Mutational analysis of a minibinder against an XRE family transcriptional regulator

Target, from Pontibacillus yanchengensis: MERQWLKDIREAKNMTQKDVANQCYIDRSYYTQIETGNRNPSRYVAINIAKVLNFDPSVFFTEELSSPFQLALQNVPIVIAHSDLDLKYTWIFNRHDDFIDIDAIGKKDTDLANNEGIDKLTALKQRVIDSGISGQCIIKFPLSEGWFNYLVFASPLIDSLGQVTGVATSSINLTNLEPLGVNVIEKT

Starting binder, 64 residues: DKEYEFEFSKGDEKARQKLIQAVEAQIEFLDEFKDFAKEFGIYFDERQFDSLKKILEELLKLLQ

Predicted complex (target, then binder):
């Protein structure tokens, strides 16, 4: 993906690609590849480019966090969410495609679906909030493609005063990991 | 209440290794971004970052 924003900053300062590369102590071809999106800069190179061009280096890292990270994990559905003390969602990352168009922020799981998996998830979240102790379980959910096993971790969200303010949940779709050789065995 | 075991069986080794490498790279990026953001005063929700890093570490354990 071409980094037009970087090109615009460089041209606004009347600098050539060679000028920037020289001041960053890198090859011109390396800088050109960074600007055209064919190569990602290392951390040190990104910081040096930002210093030379006088912009906030976070632009490189924000791009890296949002787009390439999501693409790299698109085939392994992990879902992360934060909920408040009323179990209403405050943040969700990488939600399942069945739910991508649903406005879940400010709602509870019981507002969105009704099944035994939701009951189990709700109980896990409430137990973590009440006890302040992390927990985990495997929960089976009905999705459009059938029944899926999720490994769910839950941890308390704690403020700077040490008080529980909500719960963080993270889940891995174990059914989708089976083709990669990962299998779940329940202990009897 | 429940105890679970995970085991490996034969599967798509190339796909698994690619996912391992991607997860490892993202964990390294998150560590460096946290330090970078602190140094340059960039705001980020540390709890969201910690949640993401934790699940990536758990996923890595399952893949290896």
């Amino acid at each position: 993906m071409e980094r037009q924003w970087l090109k615009d900053i460089r041209e606004a300062k009347n600098m050539t690609q060679k000028d920037v590369a020289n001041q960053c102590y890198i090859d011109r071809s390396y800088y050109t590849q960074i600007e055209t999106g064919n190569r990602n800069p290392s951390r040190y190179v990104a910081i040096n480019i930002a210093k030379v061009l006088n912009f906030d280096p976070s632009v490189f890292f924000t791009e890296e966090l949002s787009s390439p990270f999501q693409l790299a994990l698109q085939n392994v559905p992990i879902v992360i969410a934060h909920s408040d003390l009323d179990l209403k969602y405050t943040w969700i990352f990488n939600r399942h495609d069945d739910f991508i168009d649903i406005d879940a922020i400010g709602k509870k799981d019981t507002d969105l679906a009704n099944n035994e998996g939701i009951d189990k998830l709700t109980a896990l979240k409430q137990r973590v909030i009440d006890s302040g102790i992390s927990g985990q379980c495997i929960i089976k959910f009905p999705l459009s493609e059938g029944w899926f096993n999720y490994l769910v971790f839950a941890s308390p969200l704690i403020d700077s005063l040490g008080q529980v303010t909500g719960v963080a949940t993270s889940s891995i779709n174990l059914t989708n990991l089976e083709p990669l050789g990962v299998n779940v065995i329940e202990k009897t | 209440d429940k105890e679970y075991e995970f085991e490996f069986s034969k599967g798509d080794e190339k796909a698994r290794q690619k996912l391992i490498q991607a997860v490892e790279a993202q964990i390294e990026f998150l560590d460096e971004f946290k330090d970078f953001a602190k140094e340059f005063g960039i705001y980020f929700d540390e709890r969201q970052f910690d949640s993401l890093k934790k699940i990536l570490e758990e996923l890595l354990k399952l893949l290896q």

The site comprised a target strand edge (N183 to I185), a largely hydrophobic sheet face (I78, I80, H82, W91, F153, I172) and neighbouring helices bearing P57, F69 and L177. The binder laid a strand along that edge, its second helix across the sheet and its first helix alongside. All structures and outcomes were computed by structure prediction, and no binding was measured. Each variant was built on and compared with the template, the best design so far.

(1) S9Q+L59A changed a binder loop serine hydrogen-bonded to target G181 and N183, and a second-helix leucine resting on target I172 and L177. The variant was predicted to underperform the template by a wide margin, with no reliable binding mode. Alanine probably left hydrophobic surface uncovered, although glutamine may also have fitted the loop poorly.

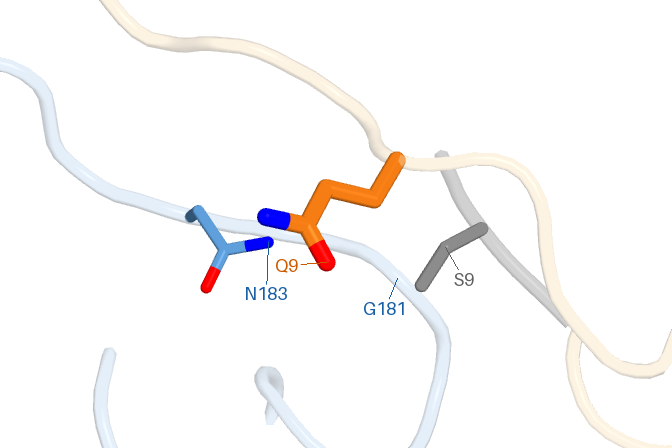
S9Q beside target G181 and N183, with the old side chain gray, the new one orange and target residues blue. In every panel, a dashed line is a polar contact in that particular model; the text follows the consensus of the predictions, so the two can differ.

(2) L19F+E32K+R47L altered both helices, where L19 lay against target V76, E32 grazed target R43 and R47 rested on target L157. Predicted affinity was severely compromised, and the binder could not be placed with confidence. Added bulk at position 19, a positive charge near R43 and lost polarity at position 47 were all possible causes.

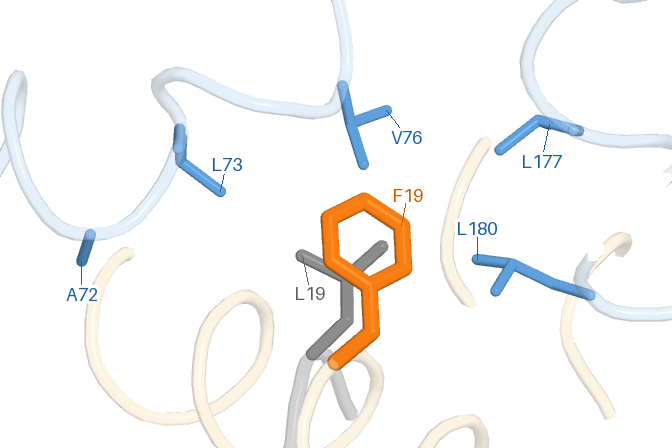
L19F overlaid on the template's pose, near target L73, V76 and L177.

(3) Y4L+Q48V replaced a strand tyrosine lying on target I138, V184 and E186, and a second-helix glutamine against target H82 and W91. Modelled binding suffered greatly, leaving no dependable complex. Both replacements were smaller and nonpolar, and may have failed to cover these partly polar patches.

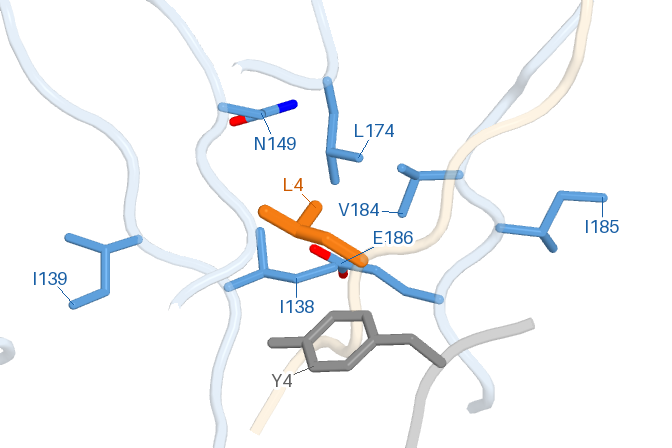
Y4L overlaid on the template's pose, near target I138, V184 and E186.

(4) E7K+F8L+K10L affected the strand and following loop. E7 paired its backbone with target N183 and touched I185, F8 contacted target V182, and K10 skimmed target G181. The variant was expected to associate far less readily than the template, and its placement was uncertain. Losing the aromatic ring over V182 may have loosened the strand, but its share could not be separated.

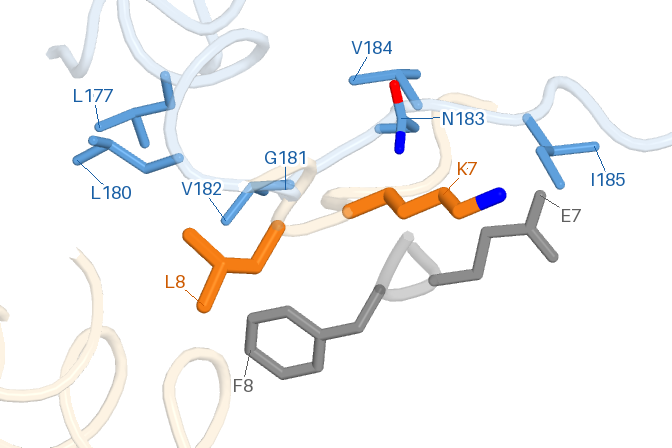
E7K+F8L overlaid on the template's pose, along target V182, N183 and I185.

(5) A15L+F29Y enlarged two first-helix residues: A15 only brushed target L180, while F29 lay against target F61 and E64. The variant fell far short of the template in predicted binding and had no convincing pose. Leucine may have crowded L180, or the tyrosine hydroxyl may have been ill-suited to these surroundings.

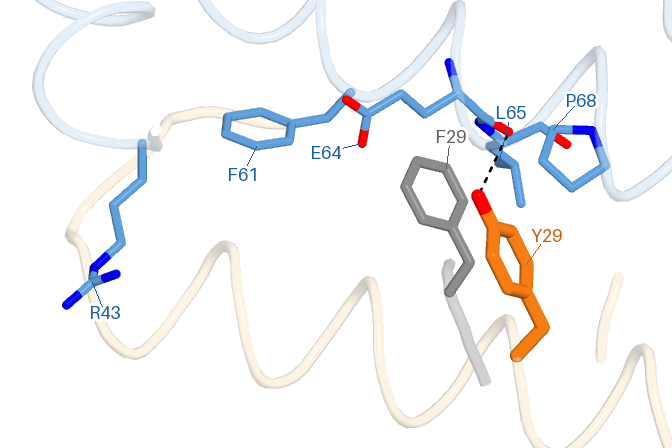
F29Y near target R43, F61, E64 and P68.

(6) R16K+F29L+Q48R changed the binder's contacts with target L180, with F61 and E64, and with H82 and W91, respectively. Computed affinity dropped sharply, and no reliable complex emerged. This was another loss involving Q48, suggesting that a neutral amide suited H82 and W91, although that position was never changed alone.

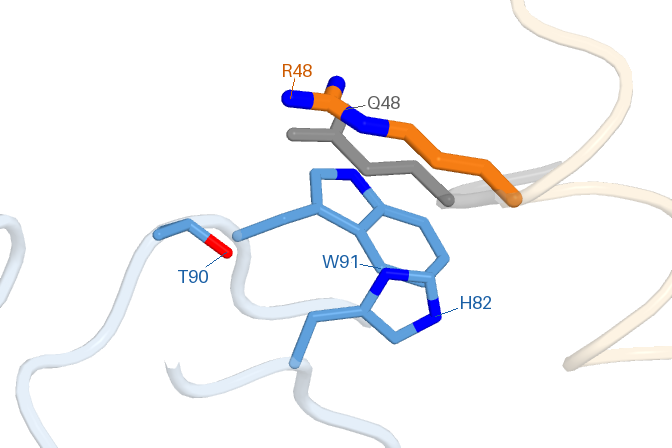
Q48R beside target H82, T90 and W91.

(7) E5F+A37Y introduced two aromatic residues. On the strand, E5 paired with the backbone of target I185 and formed a salt bridge with K187, while first-helix A37 had no consistent partner. Predicted binding improved, and this variant became the template. F5 kept the backbone pairing and lay against I185 and K187, whereas Y37 just reached target S58. Binder L56 and L59 gained contacts with target I78 and P77, though L19 and K54 lost theirs, so a broader resettling may have contributed.

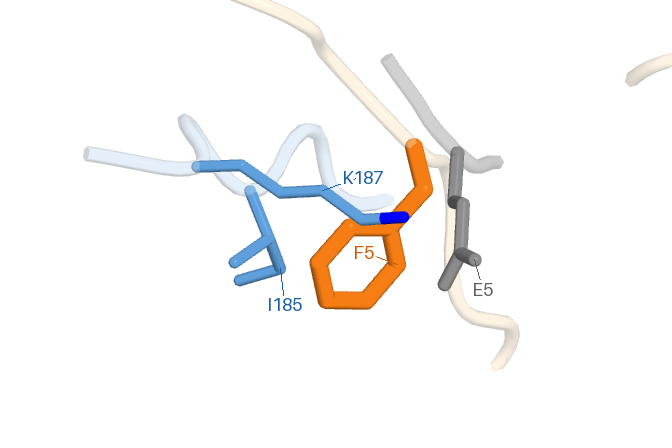
E5F beside target I185 and K187.

(8) Y37L+L63M changed two peripheral residues, Y37 near target S58 and second-helix L63 lightly touching target L177, L180 and V182. The variant was modelled as associating far less readily, without a trustworthy pose. Such faint contacts did not explain so large a loss.

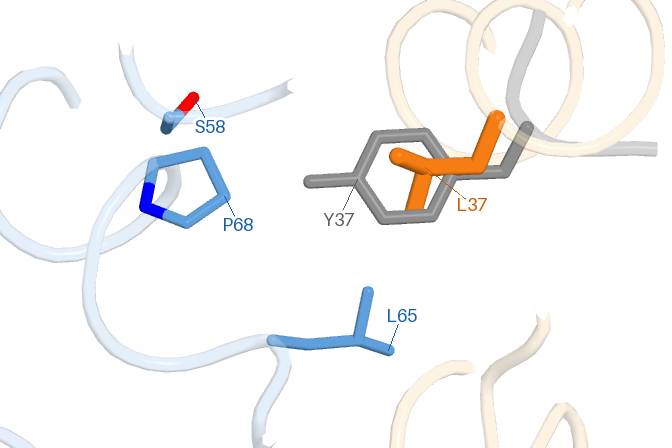
Y37L overlaid on the template's pose, near target S58, L65 and P68.

(9) E3R+F36S reversed the charge of a loop glutamate held to target K187 by backbone and salt bridge, and shrank a first-helix residue then lacking a stable partner. The variant underperformed the template in predicted binding. R3 retained only the backbone hydrogen bond, S36 grazed target I47, and binder F6 and L59 lost contact with target I138 and P77. Repulsion between R3 and K187 was a plausible contributor.

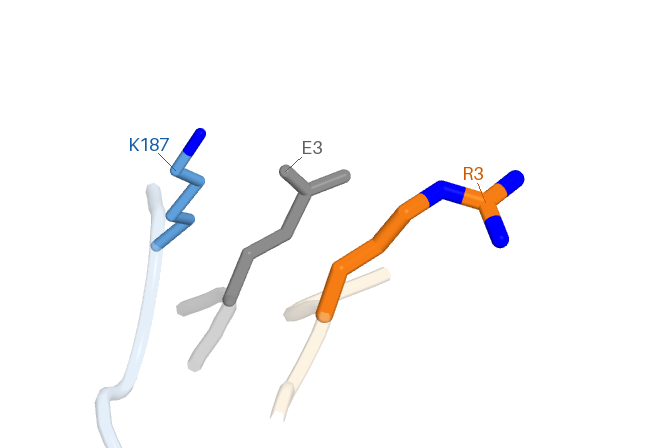
E3R beside target K187.

(10) K2E+F40I+L63F altered K2, salt-bridged to target E186, together with first-helix F40, which had no lasting contact, and L63, at the fringe of target L177, L180 and V182. Expected affinity was heavily compromised, and no binding mode stood out. E2 probably repelled E186, although L63 had also been replaced in the unsuccessful variant 8.

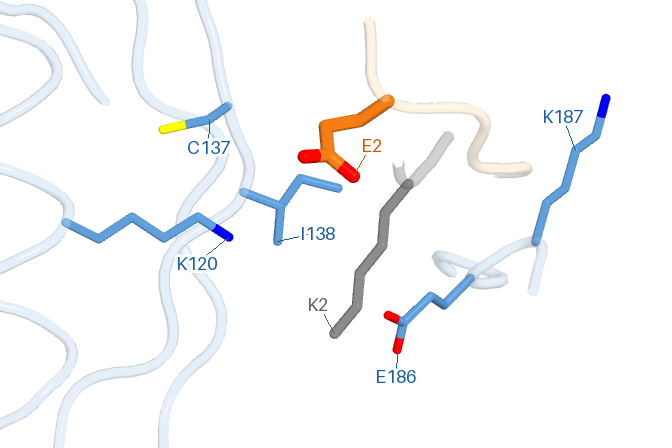
K2E overlaid on the template's pose, near target K120, E186 and K187.

(11) F29Y+L52A+E58I changed F29, by then without a regular partner, and two second-helix residues: L52, against target F69, L73, I80 and F93, and E58, against target F153. Modelled binding improved, and the variant became the template. Y29 lay on target P68 and L71, A52 touched only F69, and I58 offered F153 a nonpolar partner that plausibly suited it better. Binder Y4 gained target Q136, C137 and a hydrogen bond to the I138 backbone, while F6 lost several contacts. F29Y had also appeared in variant 5, so its effect apparently depended on context, or A15L had caused that loss.

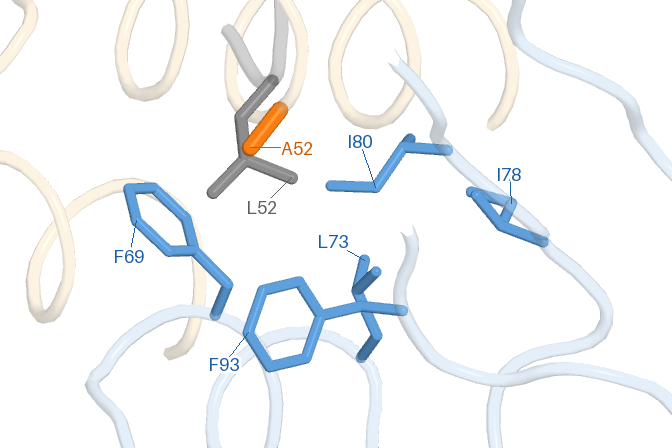
L52A among target F69, L73, I80 and F93.

(12) R16E+Y37F reversed the charge of the arginine lying on target L180 and removed the hydroxyl from a tyrosine skirting target D56, S58 and P68. The variant was predicted to associate far less readily, and its position was unresolved. Every replacement of R16 or Y37 had accompanied a large loss, but their sparse contacts left the reason unclear.

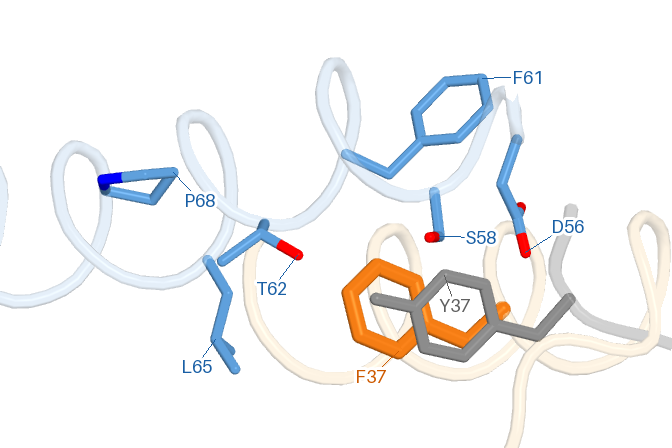
Y37F near target D56, S58, F61 and P68.

(13) A22T+S51T placed threonine at a first-helix position without a persistent contact and at a second-helix serine hydrogen-bonded to target H82. The variant outperformed the template in predicted binding and replaced it. T51 kept the hydrogen bond and added packing against target I80 and W91, while T22 lightly met target Q74 and V76. The extra methyl group at position 51 probably filled space without sacrificing the hydroxyl, although neither mutation was tested separately.

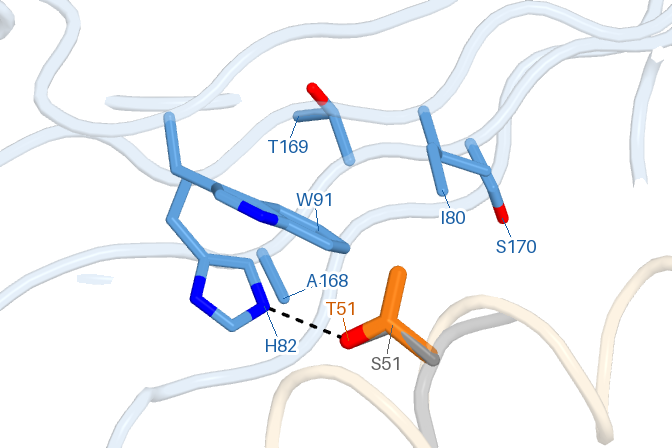
S51T beside target I80, H82 and W91.

(14) E7T+R47Q+L62I changed E7, paired with target N183 and touching I185; R47, resting on target L157 and hydrogen-bonded to the I158 backbone; and L62, against target I172. Computed affinity improved, and these mutations were carried forward. T7 kept the backbone pairing, Q47 kept both interactions, and I62 made only light contacts around I172. Binder L19 also reached target P77. The contacts did not clearly explain the gain, though threonine's preference for strands may have helped.

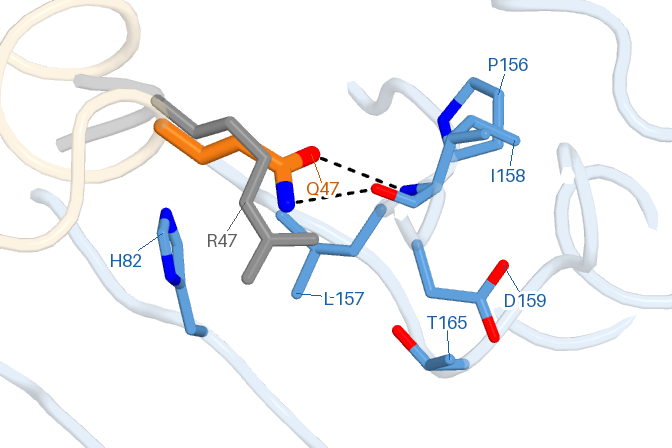
R47Q near target H82, L157 and I158.

(15) F5E+Q26N+I55A restored the strand glutamate at target I185 and K187, shortened a first-helix glutamine hydrogen-bonded to the backbone of target A72 and Q74, and trimmed an isoleucine lying on target I78, F153, S170 and I172. Predicted binding was essentially unaffected, and the template was retained. E5 and N26 preserved the hydrogen bonds, whereas A55 touched only I78, and binder E3 lost its salt bridge. New contacts from binder T51 to target A168 and from I58 to I172 may have compensated. Neither F5 nor I55 appeared indispensable here.

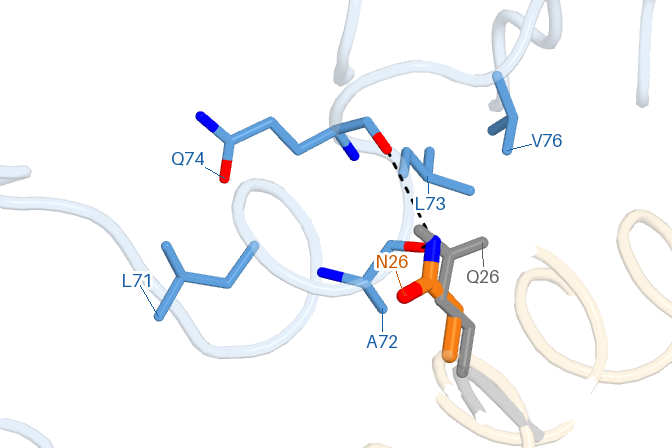
Q26N beside target A72, L73 and Q74.

(16) Q47W+A52E replaced the glutamine engaging target L157 and the I158 backbone, and the alanine against target F69. The variant was expected to associate far less readily than the template. W47 lay on target S155 and L157 without the hydrogen bond, E52 met target I80, and binder K2 and Y4 lost their hold on target Q136. A carboxylate in a hydrophobic patch that had accepted leucine and alanine was probably costly, as was the missing hydrogen bond.

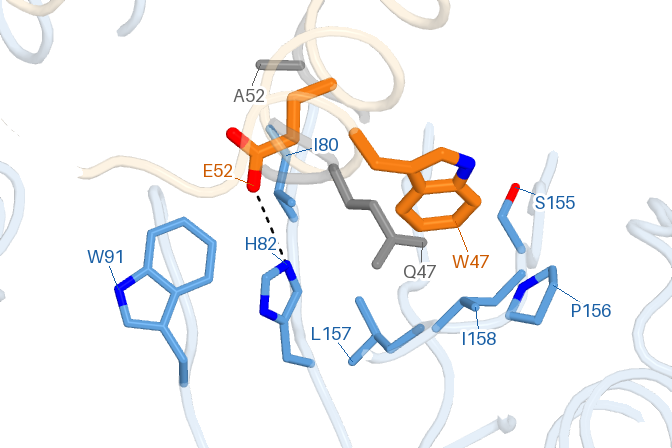
Q47W+A52E near target I80, H82 and L157, with the previous binder overlaid on the new pose.

The best design overall was variant 14, which was predicted to bind far better than the starting binder, through a confidently modelled interface. It carried E5F+E7T+A22T+F29Y+A37Y+R47Q+S51T+L52A+E58I+L62I.

Final binder: DKEYFFTFSKGDEKARQKLIQTVEAQIEYLDEFKDFYKEFGIYFDEQQFDTAKKILEILLKILQ

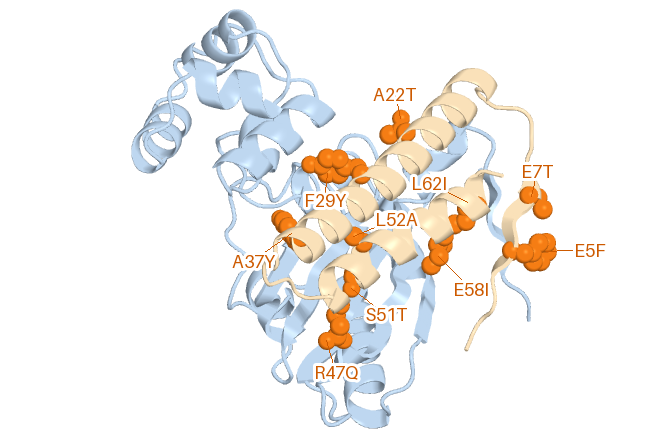
The final complex, with the target pale blue, the binder pale orange and side chains that differ from the start as orange spheres.

Although mutations were always tested in groups, the predictions favored a consistent arrangement. Binder positions 3 to 9 paired with the backbone from target G181 to K187, with aromatic side chains at 4, 6 and 8, a positive residue at 2 facing target E186 and a negative one at 3 facing K187. On the second helix, they favored nonpolar residues at 52, 55, 56, 58 and 59, with alanine tolerated at 52 and 55. Polar residues suited the rim: threonine at 51 and glutamine at 48 against target H82 and W91, and a hydrogen-bond donor at 47 for the I158 backbone. The first helix contributed R16 on target L180, an amide at 26 for the A72 and Q74 backbone, and Y29 on P68 and L71. The predictions argued against charge reversal at binder positions 2 and 3, an acid at 52, hydrophobic residues at 47 and alanine at 59, and advised caution in replacing Y4, R16, Y37, Q48 or L63.